# Designing a nanobody against ribosomal protein bL21c

The target is large ribosomal subunit protein bL21c: MLYAIIEADGKQMWIEPGKYYDVNYIPGEPGDYIQFNKVLVLRQENDIYVGKPCIQSIIIKAKILKHLKSKKITVFKIKPKKNSRKKQGHRQKLTRLLIEEFYNQI

The starting nanobody, numbered sequentially along its chain: QVQLQESGGGLVQAGGSLRLSCTTSGFTSSLSFLSWFRQAPGEEREFVGRIMVISGRTRYADSVKGRFTISRDNAKNTFYLQMNSLKTEDTAVYYCAAWDSNSNDYYWGQGTQVTVSS

This is the structural model for those sequences.
Amino acid sequence: MLYAIIEADGKQMWIEPGKYYDVNYIPGEPGDYIQFNKVLVLRQENDIYVGKPCIQSIIIKAKILKHLKSKKITVFKIKPKKNSRKKQGHRQKLTRLLIEEFYNQI
Amino acid sequence: QVQLQESGGGLVQAGGSLRLSCTTSGFTSSLSFLSWFRQAPGEEREFVGRIMVISGRTRYADSVKGRFTISRDNAKNTFYLQMNSLKTEDTAVYYCAAWDSNSNDYYWGQGTQVTVSS
């Protein structure tokens, strides 16, 4: 069993090699590789490594698969003095990442 | 935290060439994109080009394709913008930038002035 918990963009994420995840937009193109280095927890088979606060030697390699927008959500804005409800459609820009490998950087 | 330092800016005649350098220091293992931007007076900062840290692949804005080349020297922690066939429209402050996956944001250099005279 292989997974890691990383911190990126102010959020903690559980990631596994070979799986994809939708994150906030990253200014790259499909096929581009990025790397993460704030690894908080690493599980390798029966071993669990916990960082203090990070495991400094581990790098997570990920590939940008595509950019997309989330489902439209309605944002209500209530204006106290006008008795009106203003609905705003909002679709957050997202980037789909494929987690490829975890490796040691020496 | 990451620090970036540009050098190599100056005055050059149209049709000439100039090479900018950007040295990176600090905690650089989360940097994935090494980029150049530029900003002319009164205009928004515009993308010029980038090099991917892992693959070395480059991408350029259409306005500079074929004239500008980005390269990297890992041993010196430095990446470069080689600017050829310069035009007066290339006059701007040039910034190097590095995208950091931990913050999902850019670290910026201070900028270096490039002036192309006719």

All structures and outcomes here are computed predictions, not laboratory measurements.

## Trial 1: Arg57Thr

Problem: The binder's Arg57, in CDR2, only grazes target Gly31. What happens if it becomes threonine?

Solution: Predicted binding is about the same, so the starting design remains the baseline. Thr57 makes no lasting contact, and binder Arg59 moves its salt bridge from target Glu29 to Asp32.

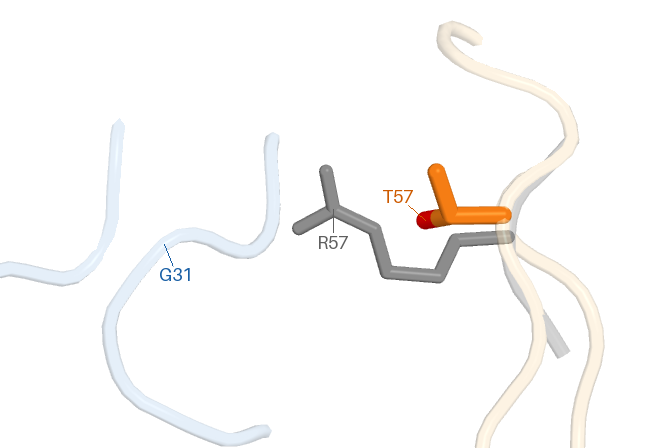
Arg57Thr near target Gly31, with the old side chain gray, the new one orange and the target blue. Dashes in these pictures mark polar contacts in a single prediction; only those that persist from model to model count as bonds in the text.

## Trial 2: Trp99Ser

Problem: Trp99 in CDR3 rests against target Ile26, Pro27 and Ile34. How does serine compare?

Solution: The mutation is expected to hurt greatly and is dropped. No reliable bound structure emerges. Serine is probably too small and polar to cover this hydrophobic patch.

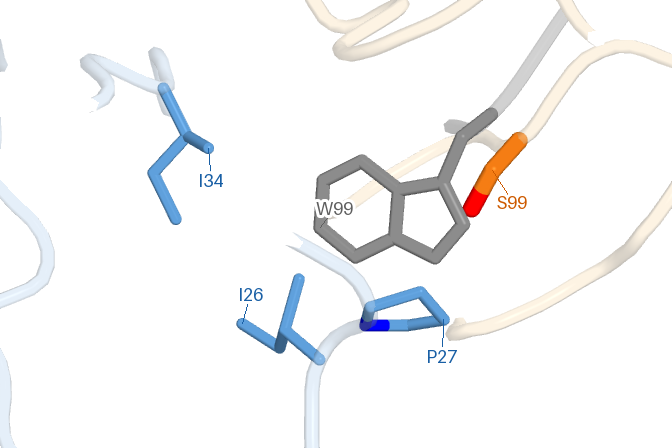
Trp99Ser with target Ile26, Pro27 and Ile34.

## Trial 3: Asn104Arg

Problem: Asn104 in CDR3 lies against target Asp9, hydrogen bonding to it and to the Tyr25 backbone. What does arginine do here?

Solution: It scores below the baseline, so asparagine stays. Arg104 forms a salt bridge with target Asp9, touches Asn24 and Ile26, and bonds to the Asn24 and Tyr25 backbones. Binder Trp99 loses contact with target Ile34, which may offset these gains.

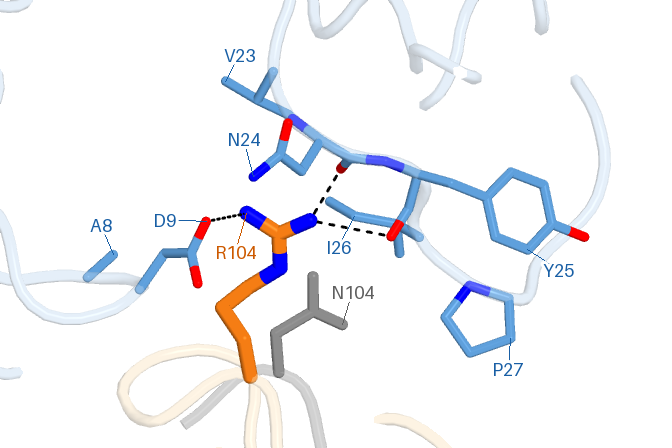
Asn104Arg with target Asp9, Asn24, Tyr25 and Ile26.

## Trial 4: Ser29Arg

Problem: Ser29 in CDR1 hydrogen bonds to target Asn37 and, through its own backbone, to Gln35. How does arginine fare?

Solution: Predicted affinity is higher, and Ser29Arg joins the baseline. Arg29 lies against target Asn37 and Gln56 and bonds to the Gln56 backbone. Its longer reach may explain the gain, although contacts also shift elsewhere.

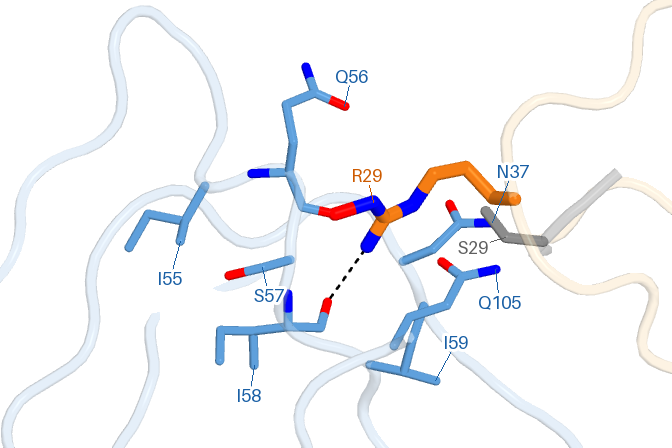
Ser29Arg with target Asn37, Gln56 and nearby residues.

## Trial 5: Asn104Asp

Problem: Binder Asn104 now touches target Asp9 and bonds to the Tyr25 backbone. What follows from a swap to aspartate?

Solution: The mutation is predicted to impair binding severely and is discarded. The complex cannot be modelled with confidence. Aspartate has nearly the same shape as asparagine, so repulsion from target Asp9 is a likely cause.

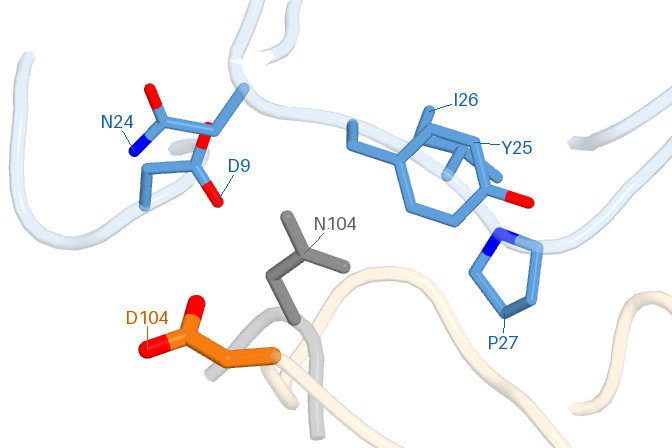
Asn104Asp with target Asp9, Tyr25 and their neighbors.

## Trial 6: Ser101Thr

Problem: Ser101 in CDR3 touches target Phe36 and shares a backbone-to-backbone hydrogen bond with Asp9. What is the effect of threonine's extra methyl group?

Solution: The design scores far below the baseline, and serine stays. Thr101 still meets target Phe36 but bonds to the Gln35 backbone in place of Asp9. The branched side chain may displace a closely fitted loop.

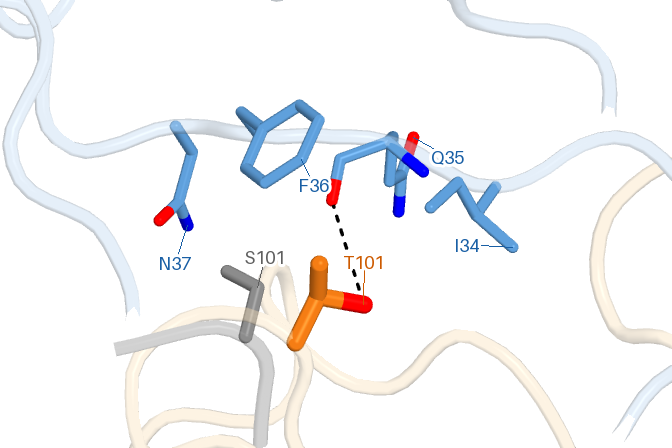
Ser101Thr with target Ile34, Gln35, Phe36 and Asn37.

## Trial 7: Asn104Trp

Problem: Binder Asn104 still contacts target Asp9 and the Tyr25 backbone. What if it becomes tryptophan?

Solution: This is expected to help, and the baseline now carries Trp104 alongside Arg29. Tryptophan contacts target Ala8, Asp9, Val23, Asn24, Ile26 and Phe36, and bonds to the Asn24 and Tyr25 backbones. Its broad ring appears to fill a largely hydrophobic pocket that asparagine leaves open.

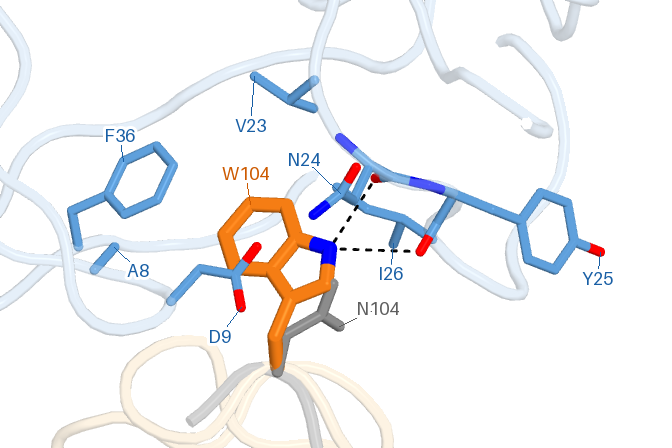
Asn104Trp with target Ala8, Val23, Ile26, Phe36 and their neighbors.

## Trial 8: Trp104Tyr

Problem: Binder Trp104 occupies that pocket and bonds to the target backbone at Asn24 and Tyr25. How does another aromatic residue, tyrosine, perform?

Solution: Predicted affinity is much lower, so tryptophan is retained. Tyr104 keeps target Asp9, Asn24 and Ile26 but loses Ala8, Val23, Phe36 and the Tyr25 bond. A single ring apparently cannot fill the same space.

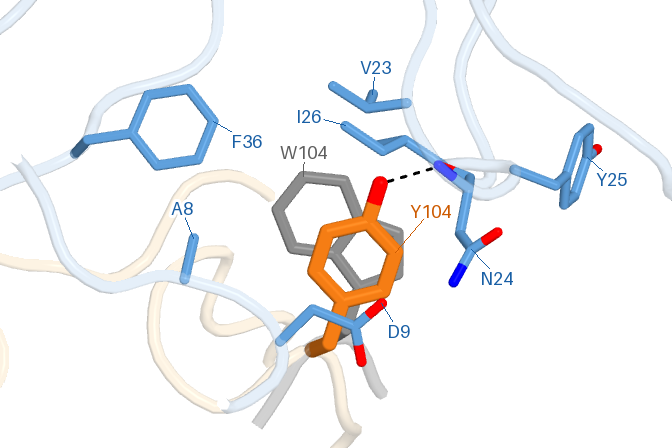
Trp104Tyr with target Ala8, Asp9, Val23, Asn24, Ile26 and Phe36.

## Trial 9: Arg59Lys

Problem: Arg59 in CDR2 leans on target Glu29 and forms salt bridges with Glu29 and Asp32. What does lysine change?

Solution: The swap is predicted to be harmless but no better, and the baseline stands. Lys59 keeps only the interactions with target Glu29, suggesting that the second salt bridge adds little.

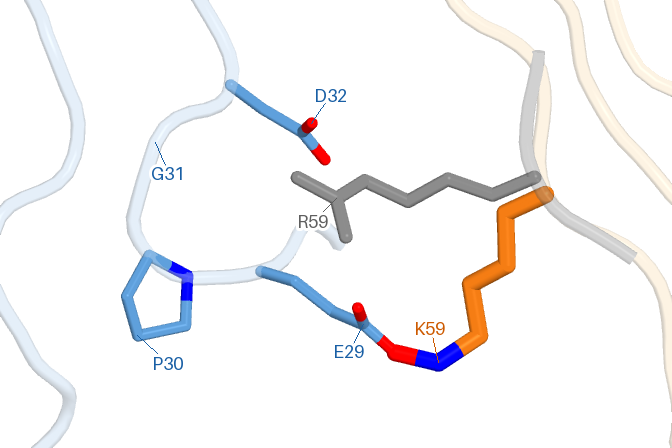
Arg59Lys with target Glu29 through Asp32.

## Trial 10: Phe27Tyr

Problem: Phe27 in CDR1 sits against target Asn37. What comes of adding tyrosine's hydroxyl?

Solution: The design scores about level with the baseline and is not adopted. Tyr27 keeps the contact and adds a hydrogen bond to target Asn37, which may merely replace one to water.

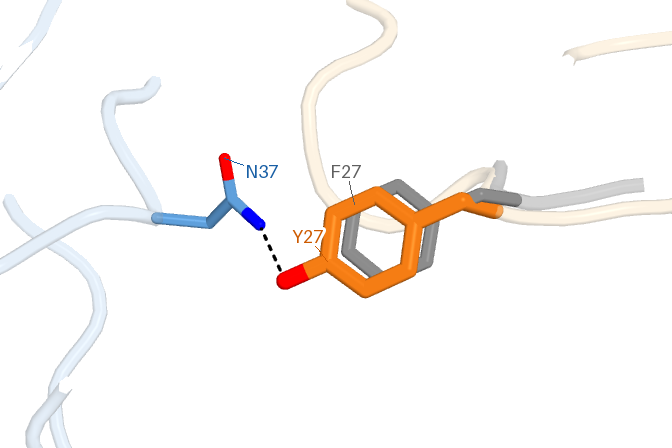
Phe27Tyr beside target Asn37.

## Trial 11: Ser32Val

Problem: Ser32 in CDR1 touches target Ile34 and hydrogen bonds to the Gln35 backbone. How does valine compare?

Solution: Valine is predicted to be harmful and is left out. It still touches target Ile34 but has no hydroxyl for the bond. Neighboring binder Phe33 also loses target Ile26, Gly28 and Ile34, so disturbed packing may share the blame.

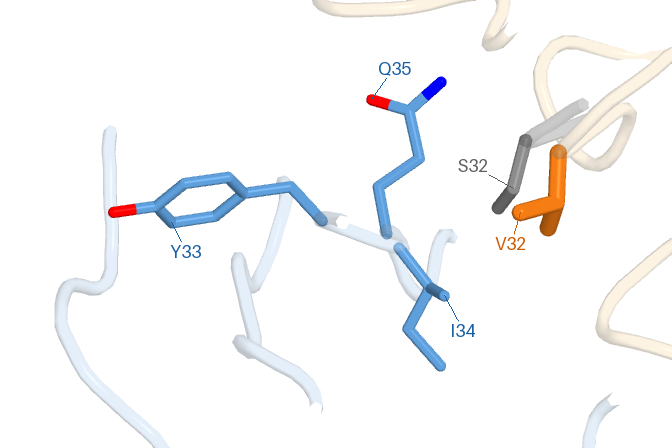
Ser32Val with target Tyr33, Ile34 and Gln35.

## Trial 12: Trp104Gln

Problem: Binder Trp104 spans the pocket lined by target Ala8, Val23, Ile26 and Phe36. What happens with glutamine?

Solution: It is expected to hurt badly, and the baseline is unchanged. Gln104 touches only target Asp9, which supports the idea that tryptophan's advantage comes from filling the pocket.

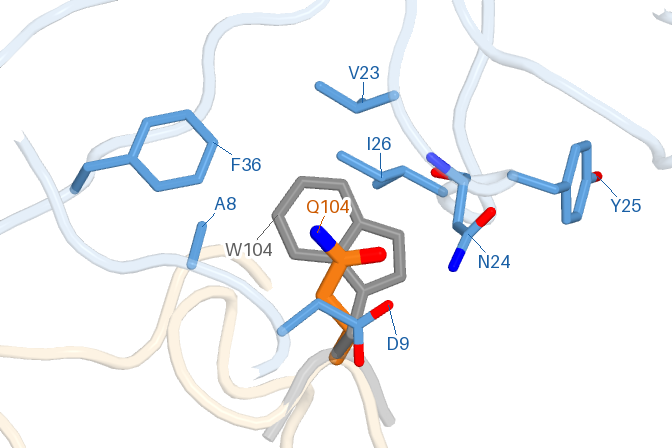
Trp104Gln with target Ala8, Asp9, Val23, Ile26 and Phe36.

## Trial 13: Met52Asn

Problem: Met52 in CDR2 rests on target Asp32. What does the shorter, polar asparagine do?

Solution: It is predicted to improve binding and enters the baseline. Asn52 touches target Asp32 and Tyr33 and hydrogen bonds to the Tyr33 backbone, so a compact amide seems to suit this strand. CDR1 also adjusts: binder Arg29 reaches target Ile59 and Tyr103, while several of the loop's bonds to Gln35 are lost.

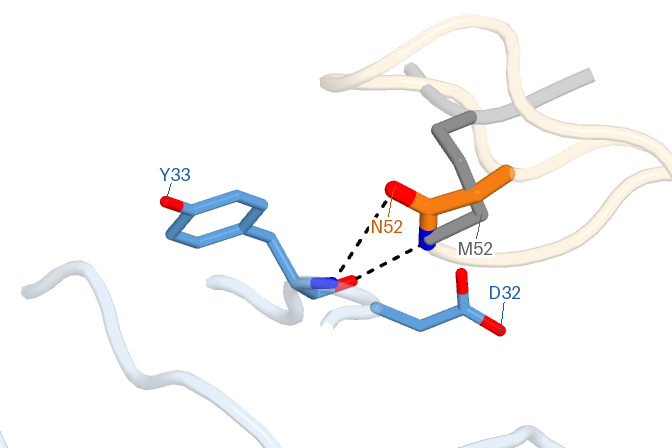
Met52Asn with target Asp32 and Tyr33.

## Trial 14: Arg59His

Problem: Binder Arg59 now lies against target Glu29 and forms a salt bridge with it. How does histidine fare?

Solution: Predicted affinity hardly moves, and arginine stays. His59 keeps the contact with a hydrogen bond in place of the salt bridge, so a polar partner for target Glu29 may suffice.

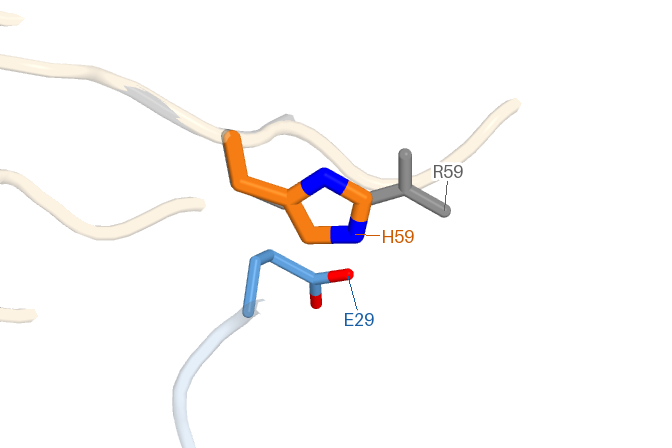
Arg59His beside target Glu29.

## Trial 15: Asn52Trp

Problem: Binder Asn52 contacts target Asp32 and Tyr33 and bonds to the latter's backbone. What results from tryptophan here?

Solution: It scores far below the baseline and is rejected. Trp52 adds contact with target Gly28 and a bond to Asp32 but gives up the Tyr33 backbone bond. Binder Phe33 loses target Gly28 and Asp32, perhaps crowded out by the large ring.

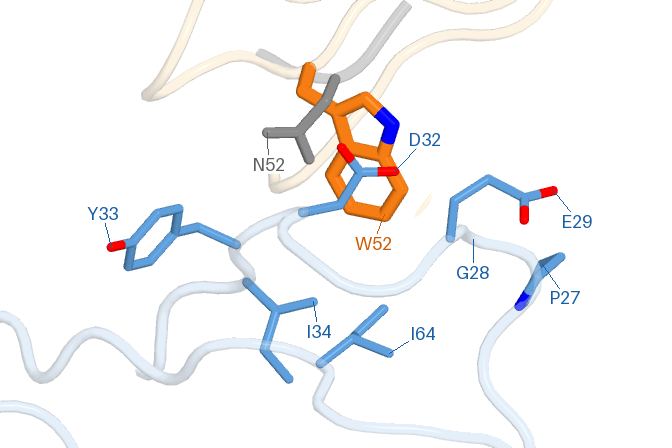
Asn52Trp with target Gly28, Asp32, Tyr33 and nearby residues.

## Trial 16: Trp99Tyr

Problem: Binder Trp99 now covers target Ile26 and Pro27. What is the effect of tyrosine?

Solution: The mutation is predicted to be very harmful, so tryptophan remains. Tyr99 touches the same residues, while binder Arg29 and Arg50 lose their respective bonds to target Tyr103 and Pro27. These contacts do not clearly explain so large a drop.

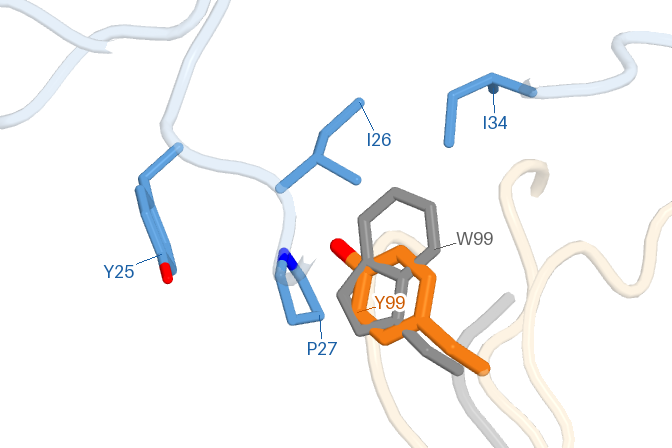
Trp99Tyr with target Tyr25, Ile26, Pro27 and Ile34.

## The final design and what the target wants

The best design combines Ser29Arg, Met52Asn and Asn104Trp. Its predicted binding is far better than the starting nanobody's, and its interface is modelled with confidence.

Final sequence: QVQLQESGGGLVQAGGSLRLSCTTSGFTRSLSFLSWFRQAPGEEREFVGRINVISGRTRYADSVKGRFTISRDNAKNTFYLQMNSLKTEDTAVYYCAAWDSNSWDYYWGQGTQVTVSS

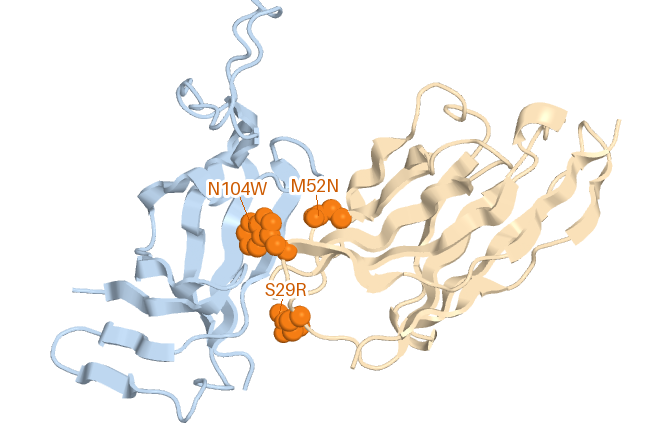
The final complex, with the target pale blue, the binder pale orange and the mutated side chains as orange spheres.

The predictions favor two tryptophans in CDR3: Trp104 in the pocket of target Ala8, Val23, Ile26 and Phe36, and Trp99 over target Ile26 and Pro27. They also favor a compact amide at binder position 52, bonding to the target's Tyr33 backbone, and a long arginine at binder position 29, which in the final model bonds to target Gln35, Tyr103 and Gln105. Binder positions 27, 57 and 59 tolerate the substitutions tried.

In the binder, the predictions argue against replacing either tryptophan, even with tyrosine, and against a charged residue at 104, a bulky ring at 52, or branched side chains in place of the small serines at 32 and 101.